# Designing a minibinder for a GNAT family N-acetyltransferase

The target is a GNAT family N-acetyltransferase from Staphylococcaceae.

Target sequence: MKYKISFQKPLVSDYLHLIKICDLIIKDEKAIYIGLENALFNVTIYDKEKLIAMGRIVGDGATVFHIIDVAVHTAYQKQGLGKLVMDHIMSYIEENSFKGTYVNLISETPANYLYEKYGFKYVREDTPAMFIEY

Starting binder: NFDLYALRPYINSGEYEILSFSQDEDGNYLLTFIRTDDETGERDLVIAVFEENEDGKLILIEIYIYDLDN

A model of the two together, with the target as the first chain:
């Protein structure tokens, strides 16, 4: 078996391992559990039992979608897995969007170039993105 | 009876050949096909698993990919 693709949320332990390997910020485990329970859509990719890629969508199901946790295990990069994750994410959004639906994400380089291929645009200077961390 | 739209990420870059459509022990439906990449000629065996929802629609729940050239 080369890959298994699933549309169920990952186990918290698998999620943590992938996030740690990708050197991403580790959140409180209770928050992770709640967040994974409340995702609108998940795509997860496994090499046997190892979670090697994922992405998920949160939001209100109609007017706003937020794409988060798009991650590919460092040993599996450059094999088209980021594209496969995004293909599924965008298929879900296309099937569930309406006129005026807003879709956003926060990107890092070089992943922003992948997202450009799906039509994502950068915020304008007069409409800056804003954040706070707790 | 099934919609190949859900399989677009797996069939939009080449040729495919359907081998079988069957039902497993859990009542899920399995669509098995070979896909061939247009540019490289590489072949994969793909097993797509569908679950029937309350409305009788088949919902894609899992996909297994096997490399046929290795």
């Amino acid at each position: 078996m080369k890959y298994k693709i699933s549309f169920q949320k990952p186990l918290v332990s698998d999620y943590l391992h992938l996030i740690k390997i990708c050197d991403l910020i580790i959140k409180d485990e209770k928050a992770i559990y709640i967040g994974l329970e409340n995702a609108l859509f998940n795509v997860t990719i496994y090499d046997k039992e190892k979670l090697i890629a994922m992405g998920r969508i949160v939001g209100d199901g109609a007017t706003v979608f937020h794409i988060i946790d798009v991650a590919v295990h460092t040993a599996y990069q450059k094999q088209g897995l980021g594209k496969l994750v995004m293909d599924h994410i965008m298929s879900y959004i296309e099937e569930n969007s309406f006129k005026g639906t807003y879709v956003n994400l926060i990107s890092e380089t070089p992943a922003n170039y992948l997202y450009e291929k799906y039509g994502f645009k950068y915020v304008r200077e007069d409409t800056p993105a804003m954040f706070i961390e707790y | 009876n099934f919609d190949l739209y859900a399989l677009r990420p797996y069939i939009n870059s080449g040729e495919y050949e359907i081998l079988s459509f069957s039902q497993d022990e859990d009542g899920n439906y399995l669509l098995t096909f070979i896909r061939t990449d247009d540019e490289t000629g590489e072949r994969d065996l793909v097993i797509a698993v569908f679950e029937e929802n309350e409305d009788g629609k088949l919902i894609l729940i899992e996909i297994y990919i096997y490399d046929l050239d290795n």

Every structure here is a computer model, and every effect on binding is predicted from those models rather than measured.

## The binder's helix and fourth strand

Round 1. What does Y5F+T32S+T36R+E39D do? Of these binder residues, only Y5, in the helix, touches the target, resting against its E95.

Result: The substitutions are predicted to be tolerated, and the starting design remains the baseline. F5 still meets target E95, suggesting that the tyrosine hydroxyl is dispensable here.

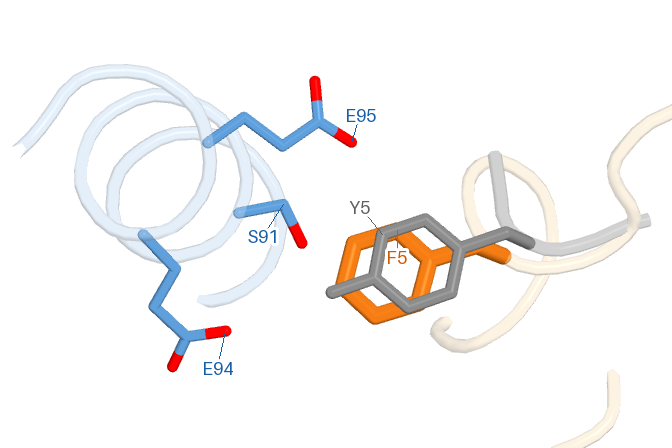
Y5F beside target S91, E94 and E95, with the old side chain gray, the new one orange and target residues blue. Only one of the repeated predictions is pictured each time, with dashes for its possible hydrogen bonds; a bond that most other predictions lack is treated as absent in the text.

Round 2. How does P9A+Y10F+E62P+I65E fare? In the helix, P9 meets target D87, and Y10 meets target L84 and H88. In strand 4, E62 forms a salt bridge with target K4, while I65 pairs its backbone with target K2 and Y3.

Result: This is predicted to be severely damaging, and no reliable binding pose emerges. Proline lacks a backbone NH and may distort the strand, though any of the substitutions could contribute.

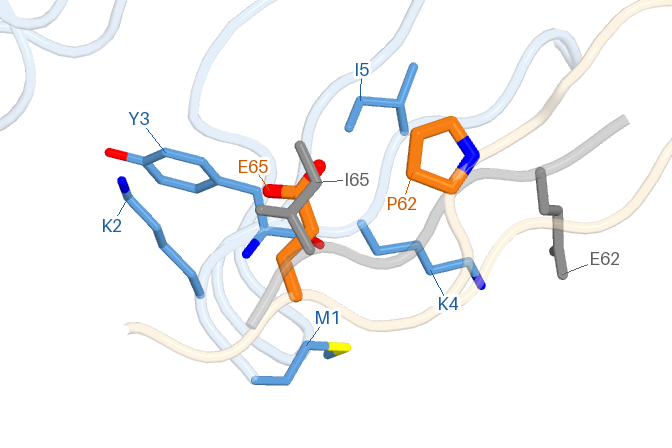
I65E and E62P overlaid on the baseline pose, with target M1 through I5.

Round 3. What about A6L+V46I+L60N? Helix residue A6 only grazes target H88, L60 in strand 4 lies against target F7, and V46 makes no lasting contact.

Result: The set is predicted to be advantageous and becomes the baseline. L6 reaches target F7 and F41, with a backbone hydrogen bond to target H88, while N60 stays against F7. Binder Y5 gains target S91 and Y92, and binder R8 trades its hydrogen bond to S91 for a salt bridge with E95. Leucine plausibly fills an aromatic patch that alanine cannot reach, although its effect is not isolated.

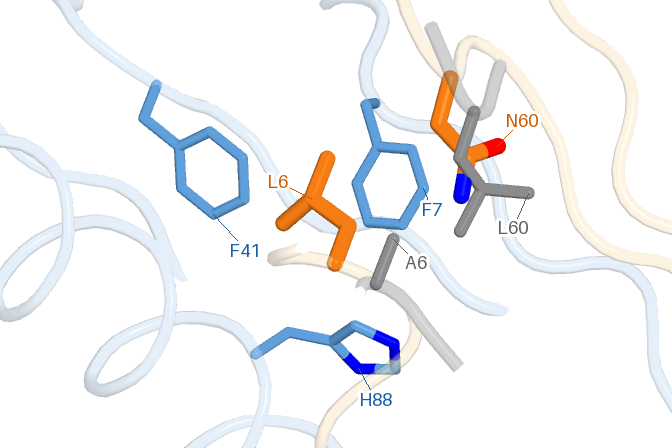
A6L and L60N with target F7, F41 and H88.

Round 4. What follows from Y5E+I61M+Y66V? Y5 lies across target S91, Y92 and E95. In strand 4, I61 pairs its backbone with target F7, and Y66 touches target M1.

Result: The predicted effect is strongly damaging. E5 puts a negative charge beside target E95, probably causing repulsion. M61 loses the backbone pairing, and the salt bridges to target E95 and K4 disappear.

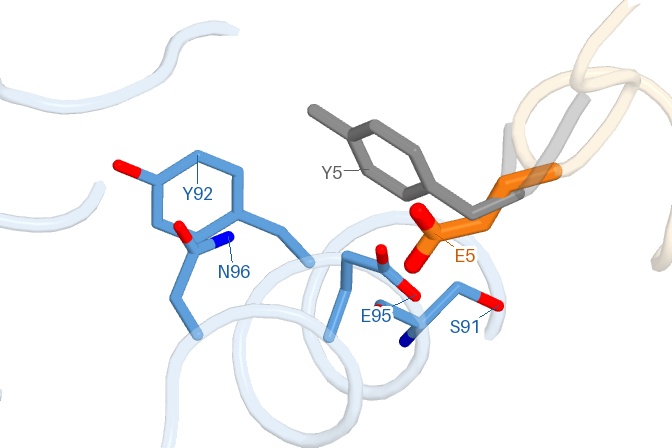
Y5E with target S91, Y92, E95 and N96.

Round 5. How does the baseline respond to Y5M+L6A+Y10L+I63R? The first three positions face the target's helix, with L6 also covering target F7 and F41. I63, in strand 4, sits against target I5 and F7.

Result: These changes are predicted to be severely damaging, leaving no dependable pose. Shrinking L6 and bringing a charge to a nonpolar surface could both be costly.

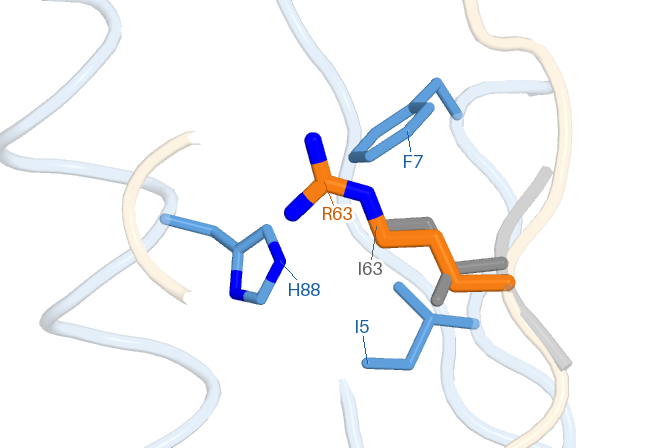
I63R with target I5, F7 and H88.

## Along the target's N-terminal strand

Round 6. What happens with R8G+S22T+E51R+E62D? R8 forms salt bridges with target E94 and E95, and E62 with target K4. S22 and E51 have no steady partners.

Result: The set is predicted to be tolerated but is not carried forward. G8 loses contact, while D62 hydrogen-bonds to target S6 and Q8, and R51 brushes Q8. These gains may offset the lost salt bridges.

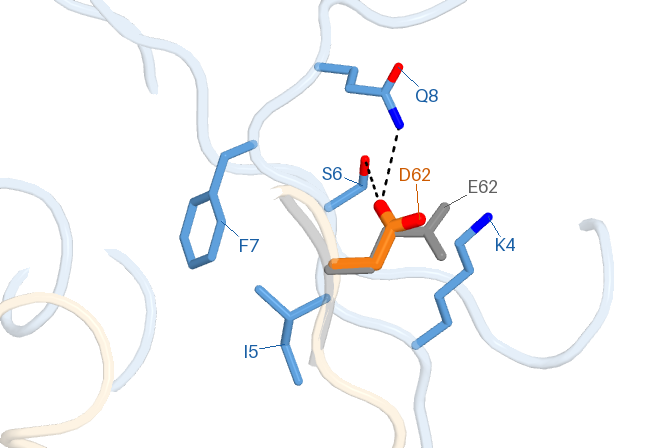
E62D with target K4 through Q8.

Round 7. What is the effect of Y5N+P9L+I65Q? Y5 and P9 lean on the target's helix, and I65 rests against target K2 and I5.

Result: The prediction is heavily damaging, and the binder cannot be placed with confidence. Polar amides may be poor replacements for the aromatic ring and branched hydrocarbon at positions 5 and 65.

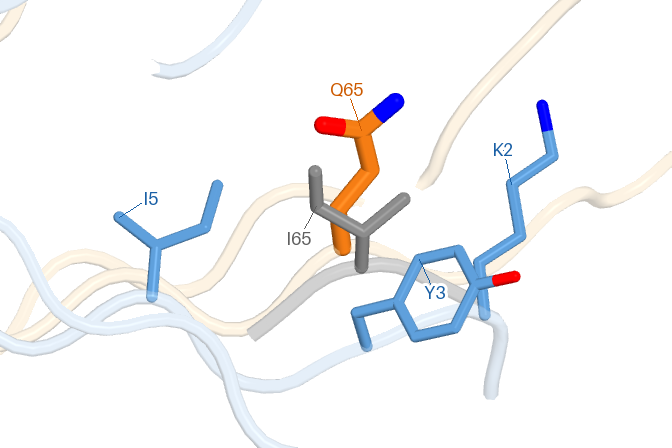
I65Q with target K2, Y3 and I5.

Round 8. Where does E25D+I59K+N60Q+E62D lead? N60 touches target F7, and E62 meets target K4 and S6. E25 and I59 make no stable contact.

Result: This combination is predicted to be strongly damaging. Yet Q60 still touches target F7, and D62 hydrogen-bonds to target S6. The K4 salt bridge is gone, but that loss is tolerated in round 6, so the contacts do not explain the drop.

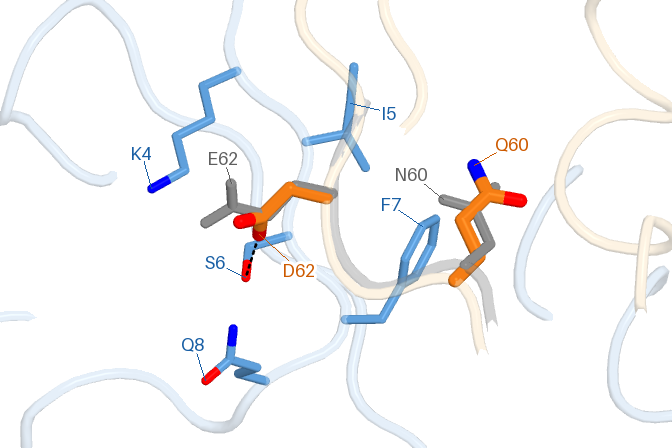
E62D and N60Q with target K4 through Q8.

## The helix proline and the paired strands

Round 9. What does P9R+N60Y+I65Q bring? P9 nestles against target D87 and H88, N60 against target F7, and I65 against target K2 and I5.

Result: It is predicted to be severely damaging, with no trustworthy pose. Arginine might seem a natural partner for target D87, but the site may prefer compact proline. I65Q, shared with round 7, is another suspect.

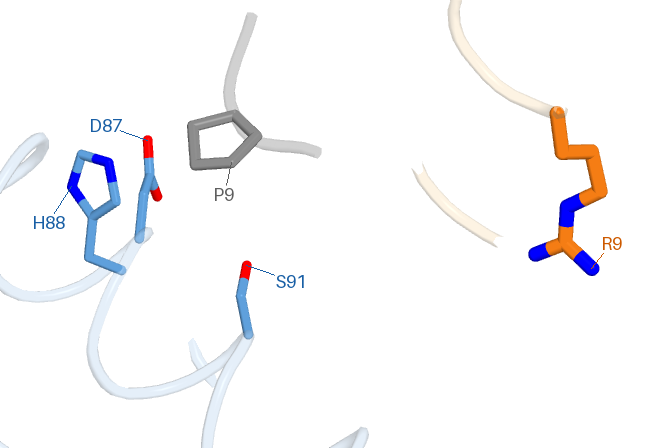
P9R overlaid on the baseline pose, with target D87, H88 and S91.

Round 10. How about P9R+N60L+E62W+Y64W? Besides the proline, this alters binder residues touching the target's F7 (N60), K4 and S6 (E62), and M1 and K4 (Y64).

Result: Again the prediction is severely damaging and the pose uncertain, this time with I65 intact. The bulky tryptophans may crowd the paired strands, or the loss of proline may matter more.

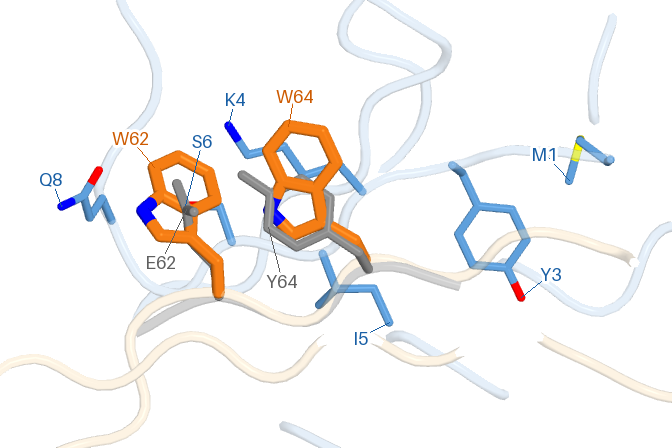
E62W and Y64W with target M1, K4, S6 and Q8.

Round 11. What comes of L6V+P9N+I63F+I65F? The original residues cover the target's I5, F7 and F41, along with its D87 and H88.

Result: The substitutions are predicted to be highly damaging, and no convincing complex forms. Three remain hydrophobic, so shape may matter as well as greasiness, though P9N confounds that reading.

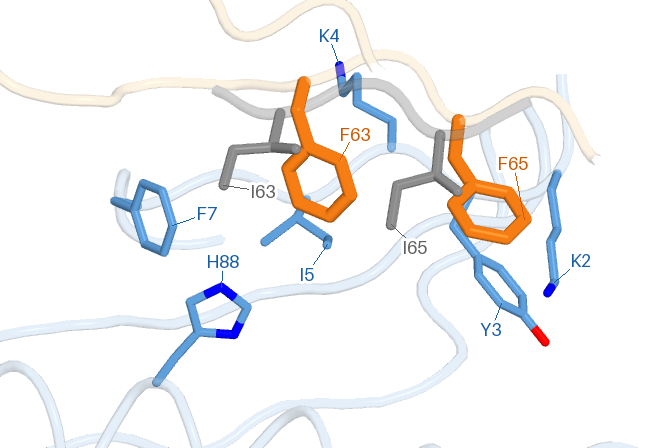
I63F and I65F overlaid on the baseline pose, with target K2 through I5, F7 and H88.

Round 12. How does P9Q+I61V+I65R compare? P9 touches target D87 and H88, while I61 and I65 make backbone hydrogen bonds at opposite ends of the target's strand.

Result: A strongly damaging effect is predicted, without a reliable pose. R65 would sit near target K2, where like charges could repel.

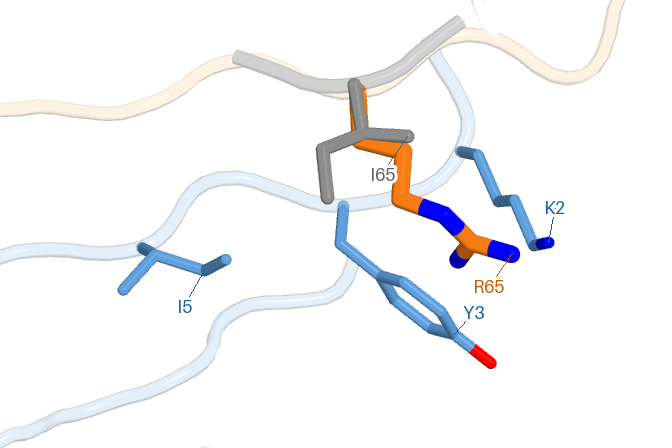
I65R overlaid on the baseline pose, with target K2, Y3 and I5.

## Charged positions around the interface

Round 13. What does F2I+I18V+E51R+E62D do? Only E62 steadily engages the target, through its K4 and S6.

Result: Predicted to be advantageous, all four substitutions enter the baseline. The shorter D62 lies against target K4 and hydrogen-bonds to target S6 and Q8, while R51 grazes Q8. Round 6 has these same contacts without a gain, so keeping R8, or the changes away from the interface, may make the difference.

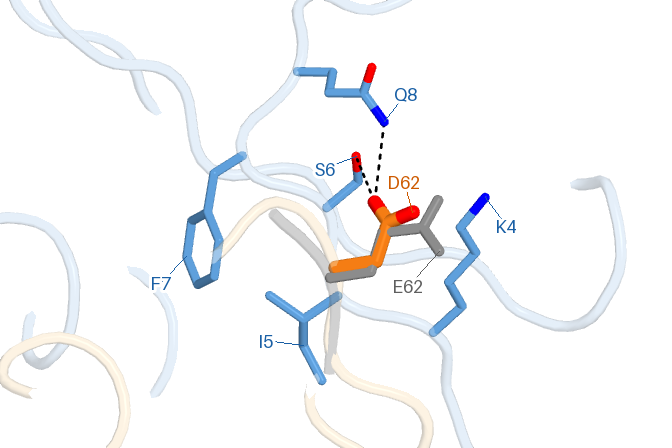
E62D beside target K4 through Q8.

Round 14. What about R8K+S22T+T36I+I59K? R8 pairs with target E94 and E95, while the other three have no regular contact.

Result: The changes are predicted to be tolerated, and the baseline stands. K8 merely skims target S91, suggesting again that the arginine's salt bridges are not essential.

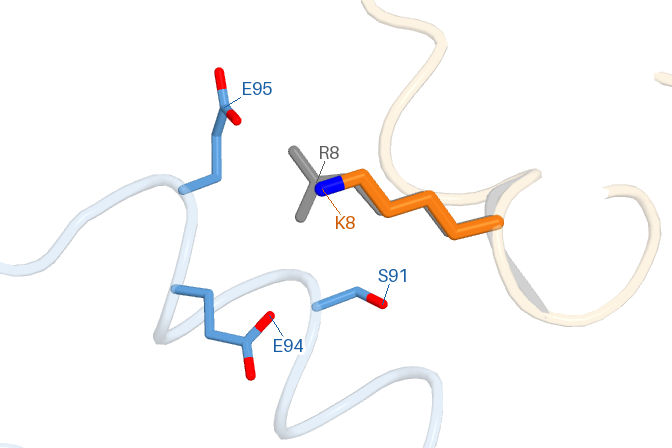
R8K with target S91, E94 and E95.

Round 15. What follows from Y10W+I63R+I65V+D67L? Y10 hydrogen-bonds to target H88, both isoleucines line the target's strand, and D67 barely reaches target K2.

Result: This set is predicted to be severely damaging, with the pose unresolved. As in round 5, arginine probably suits the surface around target F7 poorly, but it is never tested alone.

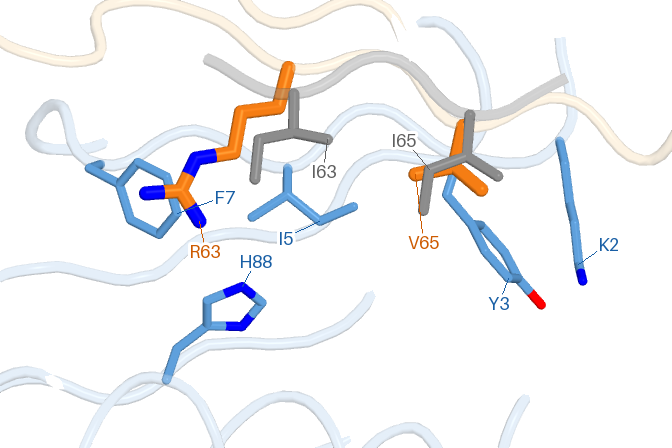
I63R and I65V overlaid on the baseline pose, with target K2, Y3, I5, F7 and H88.

Round 16. How does L6M+R8H+D44K+D62H fare? L6 covers target F7 and F41, and D62 bonds to target S6 and Q8. R8 forms salt bridges with target E94 and E95, as does D44, in strand 3, with target K2.

Result: The prediction is strongly damaging, even though M6 spreads over more of the target's helix. Those salt bridges vanish, as do the hydrogen bonds from positions 6 and 62 to target H88 and Q8. Together, the polar losses may outweigh the added packing.

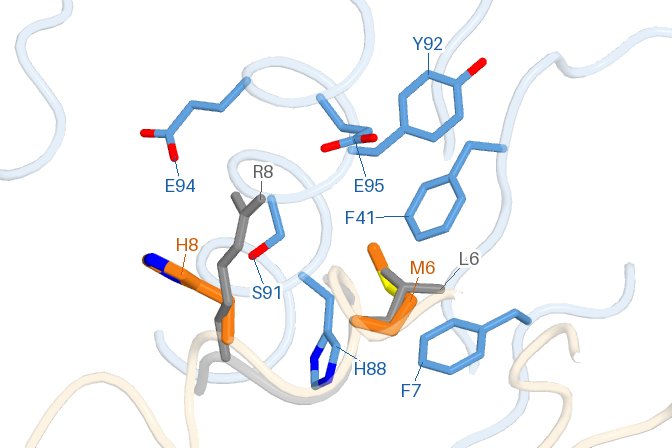
L6M and R8H with target F7, F41, H88, S91, Y92, E94 and E95.

## Around target H88

Round 17. What happens with Y5M+Y10T+I63M+D67T? Both tyrosines lie on the target's helix, I63 touches target F7, and D67 brushes target K2.

Result: The set is predicted to be damaging, though less so than round 16. M63 preserves the backbone pairing with target I5, but M5 loses target S91, T10 scarcely reaches target H88, and binder L6 loses its bond to that histidine. A looser fit between the helices is a plausible cause.

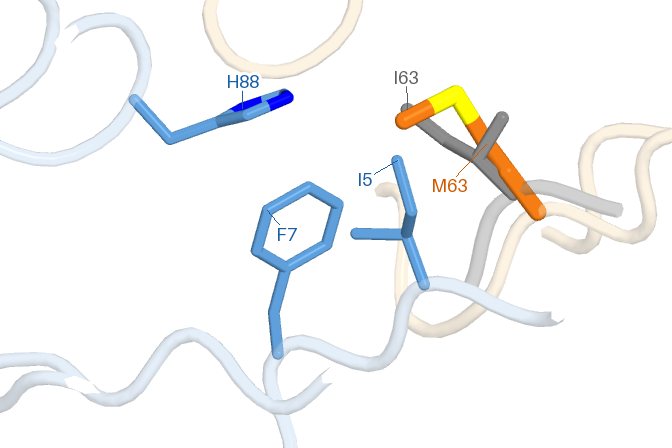
I63M with target I5, F7 and H88.

Round 18. What is the effect of D3E+Y10I+N12D+E39K? Loop residue D3 sits near the like-charged target E95. Y10 touches target L84 and hydrogen-bonds to target H88, while N12 and E39 lack steady contacts.

Result: The combination is predicted to be advantageous and becomes the baseline. I10 only grazes target I5, L84 and H88, and E3 no longer sits close to E95. Relief of repulsion may help, but no strong new contact explains the gain.

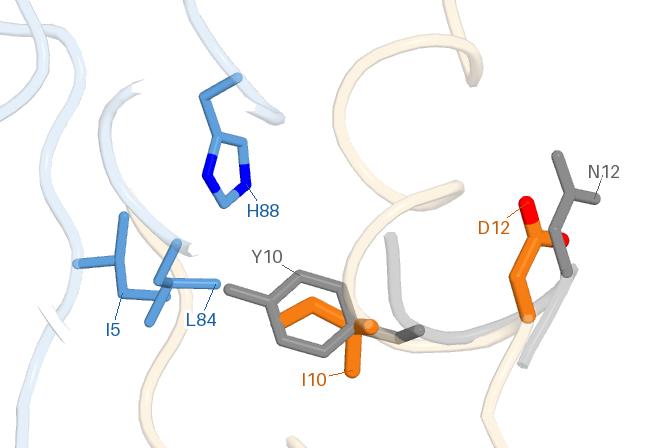
Y10I and N12D with target I5, L84 and H88.

## What this target wants from a binder

The best design combines rounds 3, 13 and 18. It is predicted to be far better than the start, and its interface is modelled with confidence.

Final binder: NIELYLLRPIIDSGEYEVLSFSQDEDGNYLLTFIRTDDKTGERDLIIAVFRENEDGKLINIDIYIYDLDN

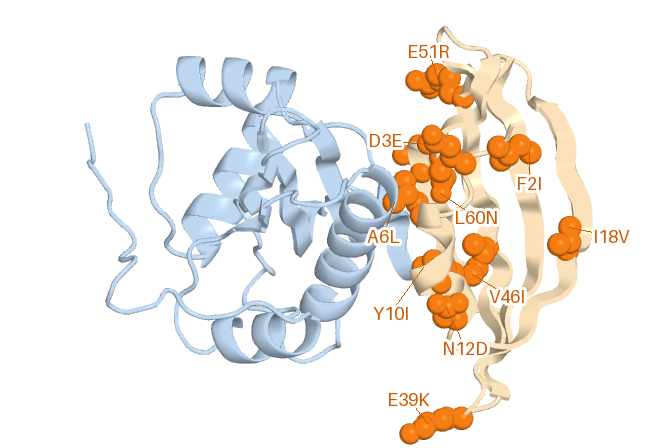
The final complex, with the target pale blue, the binder pale orange and side chains that differ from the start as orange spheres.

The predictions favor a binder strand whose backbone pairs with the target's N-terminal segment through I61, I63 and I65. Isoleucine suits these positions, while aspartate at 62 can hydrogen-bond to target S6 and Q8. Binder Y64 and Y66 cover target M1, and binder D44 complements target K2.

On the binder's helix, they favor an aromatic ring at 5, leucine at 6 against target F7 and F41, and proline at 9. R8 pairs with target E95 but appears replaceable, and position 10 can do without tyrosine's hydrogen bond.

They argue against acidic side chains near target E95, charged or aromatic ones at 63 and 65, and proline or tryptophan at 62. Every variant replacing P9 or I65 loses its reliable pose. Because the substitutions always come in groups, each of these single-position preferences remains an inference.